# Designing a minibinder against diaminopimelate epimerase

The target is diaminopimelate epimerase from Leptotrichiaceae, possibly a single domain of it: MRFTKYQGLGNDFLIVDEELDEKTIIFLCDRHFGVGADGVIIQEFKDNVPFMKFFNQDGSRAKMCGNGIRCYADYLYHKNLDYTTIDTLAGLKKVEKVGSEYKVFMGKAENLEIKDGYYNIFTGTNHLVIISNKGIEYLKEIGPKLQKKYDTNVNLVNVLDRENIDIYTYERGVGITLACGTGACASAYVANKLNLVDKNVNVHLLGGDLKIFLTDEGIYMQGSAKKVFEGEIK

The starting binder has 78 residues: RIRFNPDFFDDDDDDPGLILYLRFDPGTVAIVFIDPKSGEVSAELFTRGDVRVLFLDLEDYDSFDELADDVRRRFARR

In silico complex, binder last:
Amino acid sequence: MRFTKYQGLGNDFLIVDEELDEKTIIFLCDRHFGVGADGVIIQEFKDNVPFMKFFNQDGSRAKMCGNGIRCYADYLYHKNLDYTTIDTLAGLKKVEKVGSEYKVFMGKAENLEIKDGYYNIFTGTNHLVIISNKGIEYLKEIGPKLQKKYDTNVNLVNVLDRENIDIYTYERGVGITLACGTGACASAYVANKLNLVDKNVNVHLLGGDLKIFLTDEGIYMQGSAKKVFEGEIK
Amino acid sequence: RIRFNPDFFDDDDDDPGLILYLRFDPGTVAIVFIDPKSGEVSAELFTRGDVRVLFLDLEDYDSFDELADDVRRRFARR
């Protein structure tokens, strides 16, 4: 069995081009008994469009991950497979290679609502955005409460200047993560609606940086993908 | 700690193992052979006229990422 290990902002994936059962996915993701990853991507095509068949560590299907789709895009590029879109359980995603990075169309932000001094928004999933210069310890304190109250992901956003924000994200069902692409989109969008940042925003996460482009068409997200190694289990 | 166990996949393989491929500059690959039962690791890099070889112990690494990084560093310094 052959695989390729990638990471995007510390979120890691094993990419394979063969079908795997649930037990194999769980094994491969295991960091002690297997190879180690946050998830598995199985290469698939539907009507000549690449499809990202994505699985969590527990073998369950997942809809989409902004770090995963950039890694999958780099994988496809290096296999000389042409694409302009990648299909997912969350729908078709436009993906473009920009130098050594990948720019993904994330769609439009929807349903912006102010509730109890917080900003609720949908950027592919629900996000609560909080503008604050308090650090990650504050998010550890309030994140679980707010996630439970609103059934959403919680983003703590520190605006540094008109082009730069720091964020921490408490993800629904996960807790604090190294990077959340839809959270970065939500945070930049809200900060821009408040006239705190411009339309092109560097988002600094625990796992690294994403560039967010707010356009009339929607939100683009650009970031890195890094191949860690290729491997083979004989 | 790495405790990789490929027996999950194979009831009749003579010597189940793991191979990692670490790509360097264009056309240059280090091949890392891992014996999960003994914990023995050998890494080979073919250069013009020579083969550079490292012998390592899987027990010294907390992850395959760490092992891969160490092999890259060692081959980069020679």
């Amino acid at each position: 069995m052959r695989f390729t290990k990638y990471q995007g902002l510390g979120n890691d994936f094993l990419i394979v081009d063969e079908e795997l059962d649930e037990k194999t996915i769980i094994f491969l993701c295991d960091r002690h008994f297997g190879v180690g990853a946050d998830g598995v991507i199985i290469q698939e095509f539907k009507d000549n469009v690449p499809f990202m068949k994505f699985f969590n560590q527990d073998g369950s299907r997942a809809k989409m991950c902004g770090n995963g789709i950039r890694c999958y895009a780099d994988y496809l590029y290096h296999k000389n497979l042409d694409y302009t879109t990648i299909d997912t359980l969350a729908g078709l995603k436009k993906v473009e290679k920009v130098g050594s990075e990948y720019k993904v169309f994330m769609g439009k932000a929807e349903n912006l609502e102010i509730k109890d001094g917080y900003y609720n928004i949908f950027t592919g999933t629900n996000h609560l955005v909080i503008i604050s210069n308090k650090g990650i310890e504050y998010l550890k304190e309030i994140g679980p409460k707010l996630q439970k109250k609103y059934d959403t992901n919680v983003n703590l956003v520190n605006v540094l200047d008109r082009e730069n924000i720091d964020i921490y994200t408490y993800e629904r069902g996960v807790g604090i993560t190294l990077a959340c692409g839809t959270g970065a989109c939500a945070s930049a969008y809200v900060a821009n609606k408040l006239n705190l940042v411009d339309k092109n925003v560097n988002v600094h996460l625990l796992g690294g940086d994403l560039k967010i482009f707010l356009t009339d068409e929607g939100i683009y997200m650009q970031g890195s993908a890094k191949k860690v190694f290729e491997g083979e289990i004989k | 700690r790495i405790r990789f166990n490929p027996d999950f996949f194979d009831d009749d393989d003579d010597d189940p193992g793991l191979i990692l491929y670490l790509r360097f500059d264009p056309g240059t690959v280090a091949i890392v052979f891992i014996d999960p039962k003994s914990g023995e690791v050998s890494a080979e890099l073919f250069t013009r006229g020579d083969v550079r070889v490292l012998f390592l112990d899987l027990e010294d690494y907390d992850s395959f990422d760490e092992l891969a990084d160490d092999v890259r560093r060692r081959f980069a310094r020679r």

The site includes the target's C-terminal strand (K227 to K234), neighbouring strand residues such as F3 and K5, a helix bearing F27, and the loop from R31 to V35. The binder meets it with an N-terminal loop, its first strand and its first helix.

All structures and binding outcomes here are predictions, untested by experiment. Each variant is compared with the baseline, the best design up to that point.

## The N-terminal loop and its surroundings

What happens with F4V in the binder's loop and D65W in its helix? Computed binding goes down sharply. F4 rests against target F27, G34 and I233, and D65 forms a salt bridge with target K5. Valine has less reach and tryptophan no charge, so either could explain why the model finds no reliable placement for this variant.

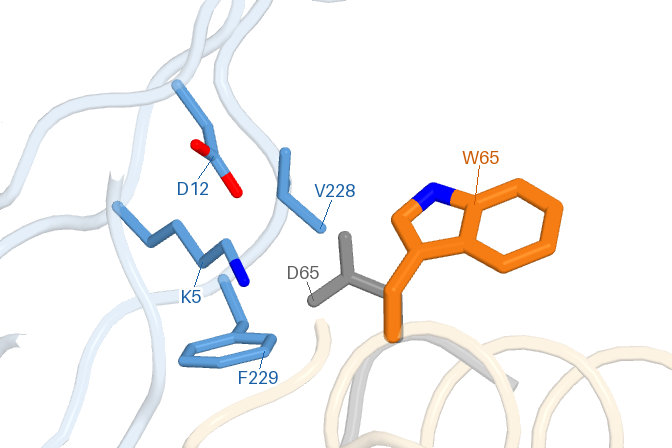
D65W beside target K5, D12, V228 and F229, with the old side chain gray, the new one orange and target residues blue. Only one of the repeated predictions is pictured each time, with dashes for its possible hydrogen bonds; the discussion ignores those that don't recur across predictions.

How do R3V and F8Q, both in that loop, fare? The variant scores below the baseline. Valine keeps the backbone hydrogen bond to target H32 and the contact with target F33. Polar glutamine, however, loses the hold that F8 has on target K23, T24 and F27, making it the likelier cause.

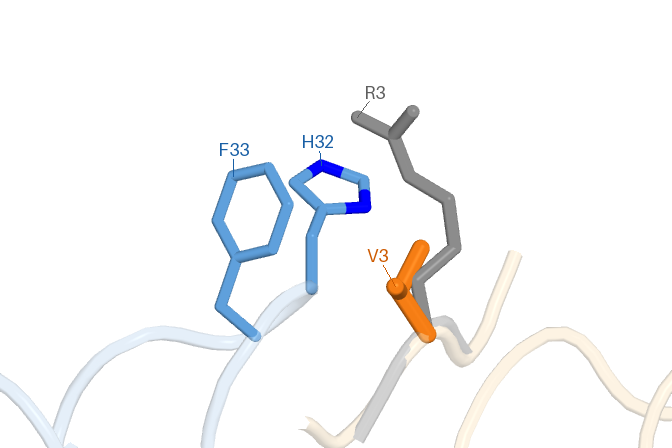
R3V beside target H32 and F33.

What about the loop replacements F4L and R48G? Predicted affinity is higher, and both enter the baseline. Leucine keeps only the contact with target G34, while binder N5, D15 and L22 now reach target F27, K234 and F229 respectively. Position 48 has no lasting target contact either way. The smaller leucine may let the binder settle differently, but glycine's flexibility could also contribute.

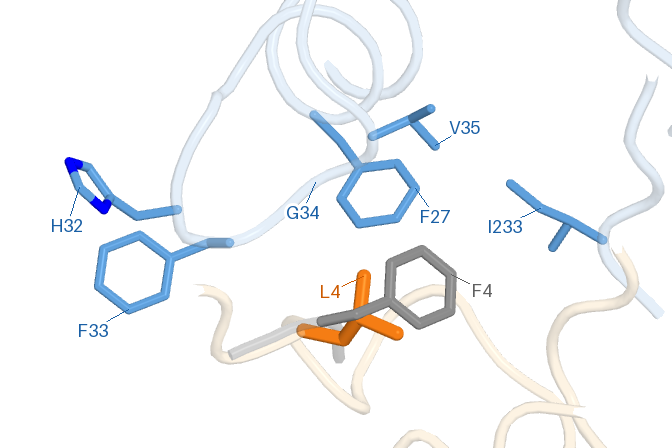
F4L among target F27, H32, F33, G34, V35 and I233.

Do the loop replacements F8Y and D62N help? The modelled interaction gets weaker. Tyrosine still lies against target F27 but loses target K23, and N62 gives up a faint contact with target R31. As with glutamine, added polarity at position 8 may suit this helix surface poorly.

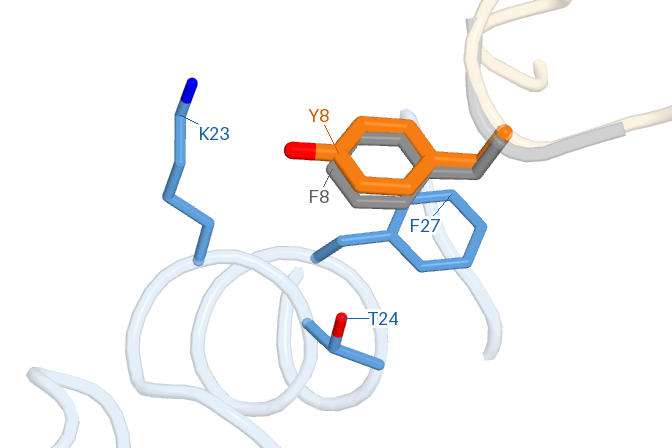
F8Y beside target K23, T24 and F27.

## The first strand and flanking contacts

What follows from F9Y in the loop and L20F in the strand? The variant is far less likely to bind, by the model, and has no dependable bound structure. F9 sits against target F27 and I233, and L20 against target F229. A hydroxyl or a bulkier ring may be hard to fit among these nonpolar neighbours.

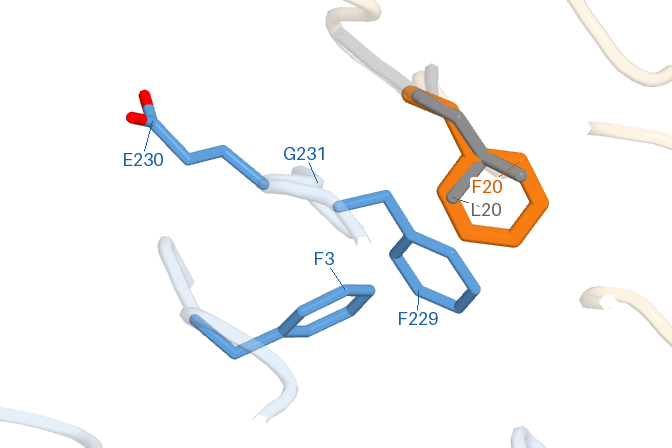
L20F near target F3, F229, E230 and G231.

And I2A in the loop with I19L in the strand? Predicted affinity is much lower. Alanine loses a light touch on target G34, while leucine keeps the backbone bond to target E232 and adds side-chain contact with target E232 and K234. Binder D15 loses target K234, though the helix gains contacts. These shifts do not readily explain so large a drop.

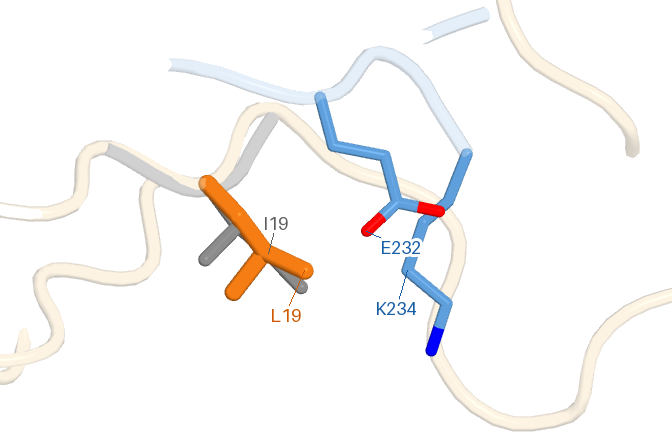
I19L beside target E232 and K234.

How does the strand's Y21V do alongside the helix's A68R? The variant scores far below the baseline. Y21 pairs its backbone with target E230, lies over target E230 and G231, and hydrogen-bonds to target E232. Valine lacks that reach, and arginine puts a large charged group where A68 grazes target F229. Either might explain why no convincing complex emerges.

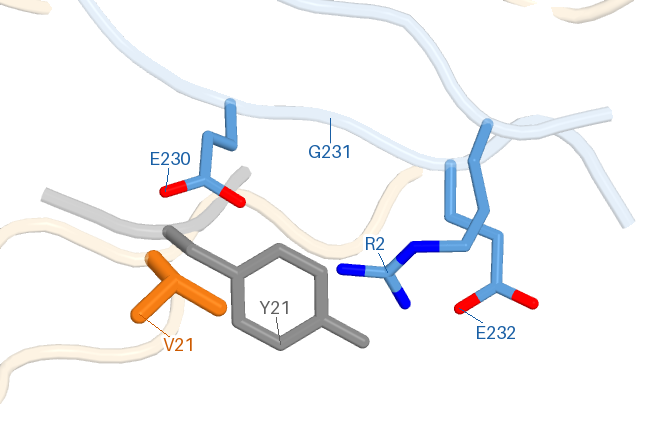
Y21V laid onto the baseline's pose, near target R2, E230, G231 and E232.

What if Y21D is paired with I2H? Computed binding falls steeply, leaving the binder's position uncertain. Aspartate removes the ring and would bring negative charge near target E230 and E232. Both replacements of Y21 suggest that tyrosine matters, though histidine, where I2 brushes target H32 and G34, may share the blame.

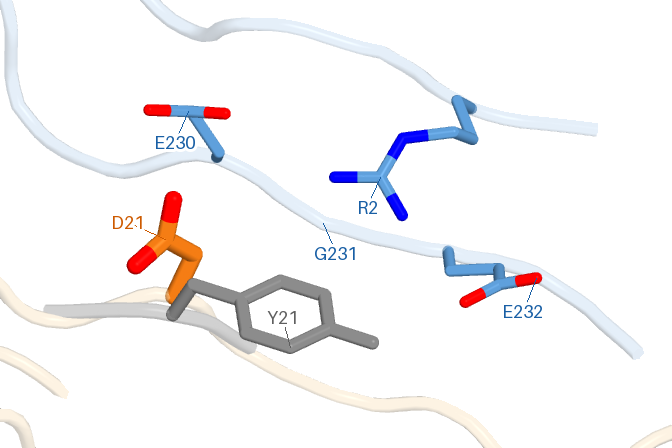
Y21D laid onto the baseline's pose, near target R2, E230, G231 and E232.

## Around the target's loop and F229

What do R1I at the binder's tip and F64V in its helix bring? The modelled interaction gets much weaker, with no trustworthy arrangement of the chains. R1 makes a backbone hydrogen bond to target H32, and F64 spans target V35 and F229. Valine may be too short to bridge them, and it tends to disfavor helices.

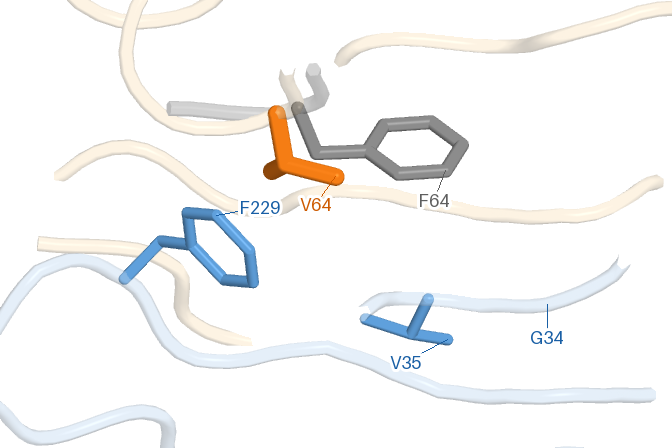
F64V laid onto the baseline's pose, near target G34, V35 and F229.

What of L20N and L22R, both in the strand? The variant is much less likely to bind, by the model, which cannot place it reliably. Both leucines press against target F229. Polar and charged side chains are probably poor partners for that ring.

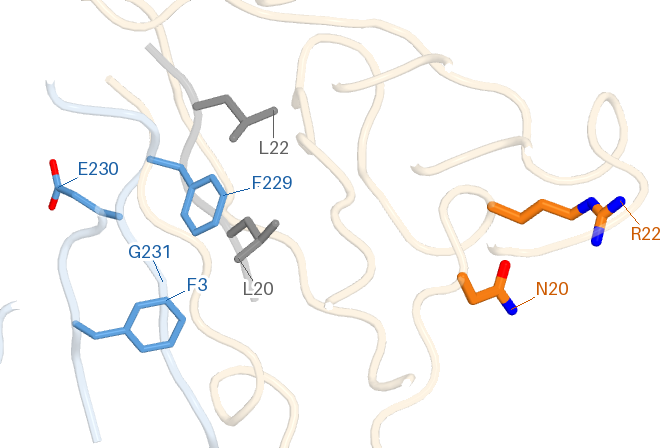
L20N and L22R laid onto the baseline's pose, near target F3, F229, E230 and G231.

Where do the loop replacements I2Y and D10N lead? Predicted affinity is far lower. Tyrosine contacts target R31 and H32 and hydrogen-bonds to the backbone of target G34 and V35, while N10 gains a backbone bond to target K234. Yet binder R1 loses its bond to target H32, and binder D15 leaves target K234. The new contacts may displace more useful ones.

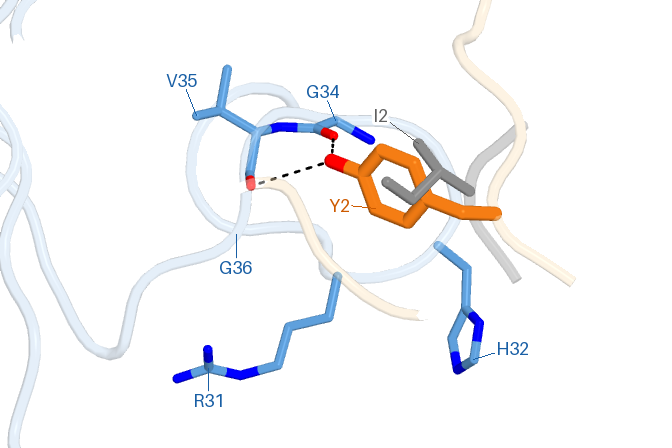
I2Y among target R31, H32, G34, V35 and G36.

How does R1K fare with F64M? Computed binding goes up, and both are carried forward. Lysine keeps the positive charge and the bond to target H32. Methionine still spans target V35 and F229, and binder A68 now sits more firmly against that ring. A long, flexible side chain at 64 may let the helix fit better, although neither replacement is tested alone.

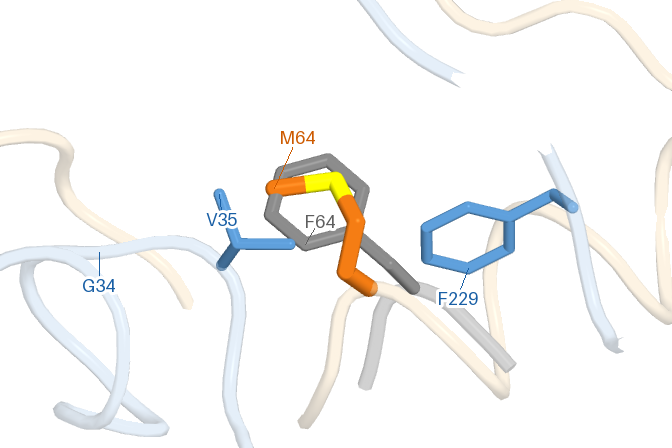
F64M beside target G34, V35 and F229.

## Along the target's C-terminal strand

What comes of L18Y in the strand and R72E in the helix? The variant scores far below the baseline, and its docking is unresolved. L18 leans on target F3, where tyrosine could be too bulky. R72 hydrogen-bonds to the backbone of target V228, and glutamate cannot stand in as a donor.

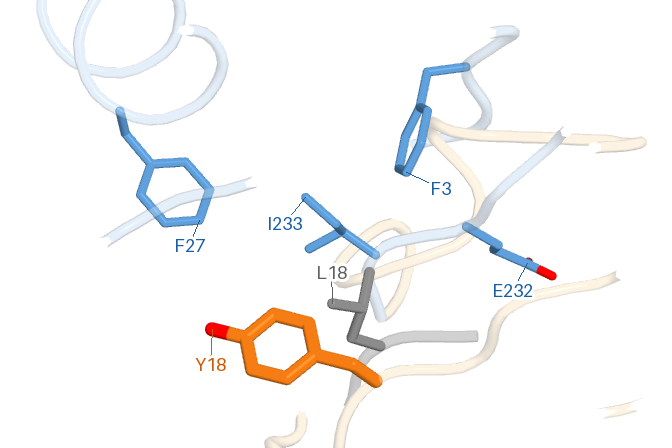
L18Y laid onto the baseline's pose, near target F3, F27, E232 and I233.

What about D15E in the loop and D57E in the fourth strand? The modelled interaction gets stronger, and both join the baseline. E15 only grazes target K234, which D15 meets more fully, and position 57 makes no stable target contact. Binder L18 gains target V35 and I19 gains target K234, while L20 loses target F3. A subtle repositioning is possible, but the cause is unclear.

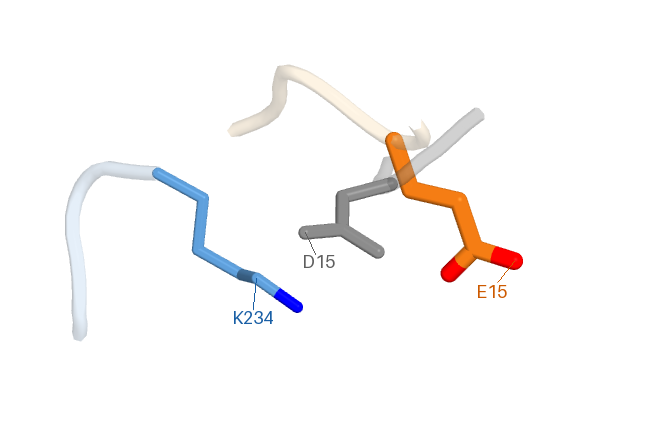
D15E beside target K234.

How do I2D and R72Y perform? Computed binding goes down sharply. Aspartate hydrogen-bonds to target H32, but binder K1 and R3 lose their backbone bonds to it. Y72 loses the link to target V228. Disruption of the loop, the helix or both could be responsible.

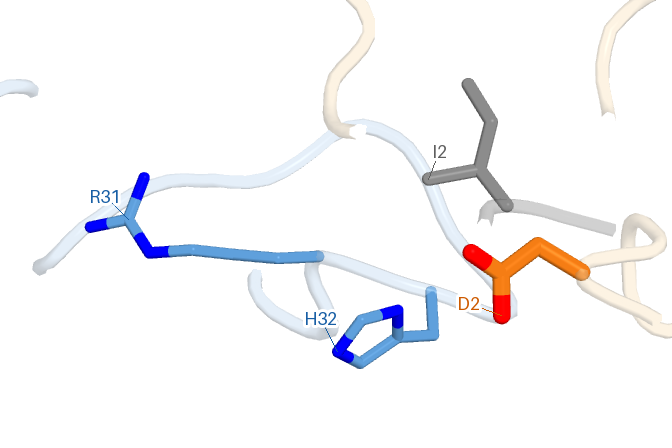
I2D beside target R31 and H32.

## What this target wants

The best design carries R1K, F4L, D15E, R48G, D57E and F64M. It scores far above the start, with a confidently predicted interface: KIRLNPDFFDDDDDEPGLILYLRFDPGTVAIVFIDPKSGEVSAELFTGGDVRVLFLELEDYDSMDELADDVRRRFARR

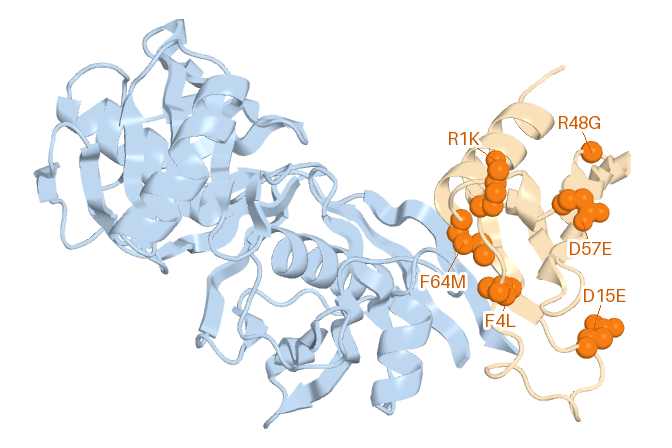
The final complex, with the target pale blue, the binder pale orange and side chains that differ from the start as orange spheres.

The predictions favor a binder strand whose G17, I19 and Y21 pair through the backbone with target K234, E232 and E230, and a loop whose K1, R3 and N5 form backbone bonds to target H32 and F33.

They also favor nonpolar binder side chains: F8 and F9 against target F27, L4 by target G34, L18 by target F3 and V35, and L20, L22, M64 and a small A68 around target F229. Polar support comes from binder Y21 to target E232, R23 to target E230, D65 to target K5, and R72 to the backbone of target V228.

Because replacements come in pairs, individual preferences remain inferences. The predictions argue against polarity at binder positions 8, 9, 20 and 22, larger rings at 18 and 20, short valine at 4 or 64, and replacing I2, Y21 or R72. Above all, they discourage gaining new contacts at the expense of the established backbone bonds.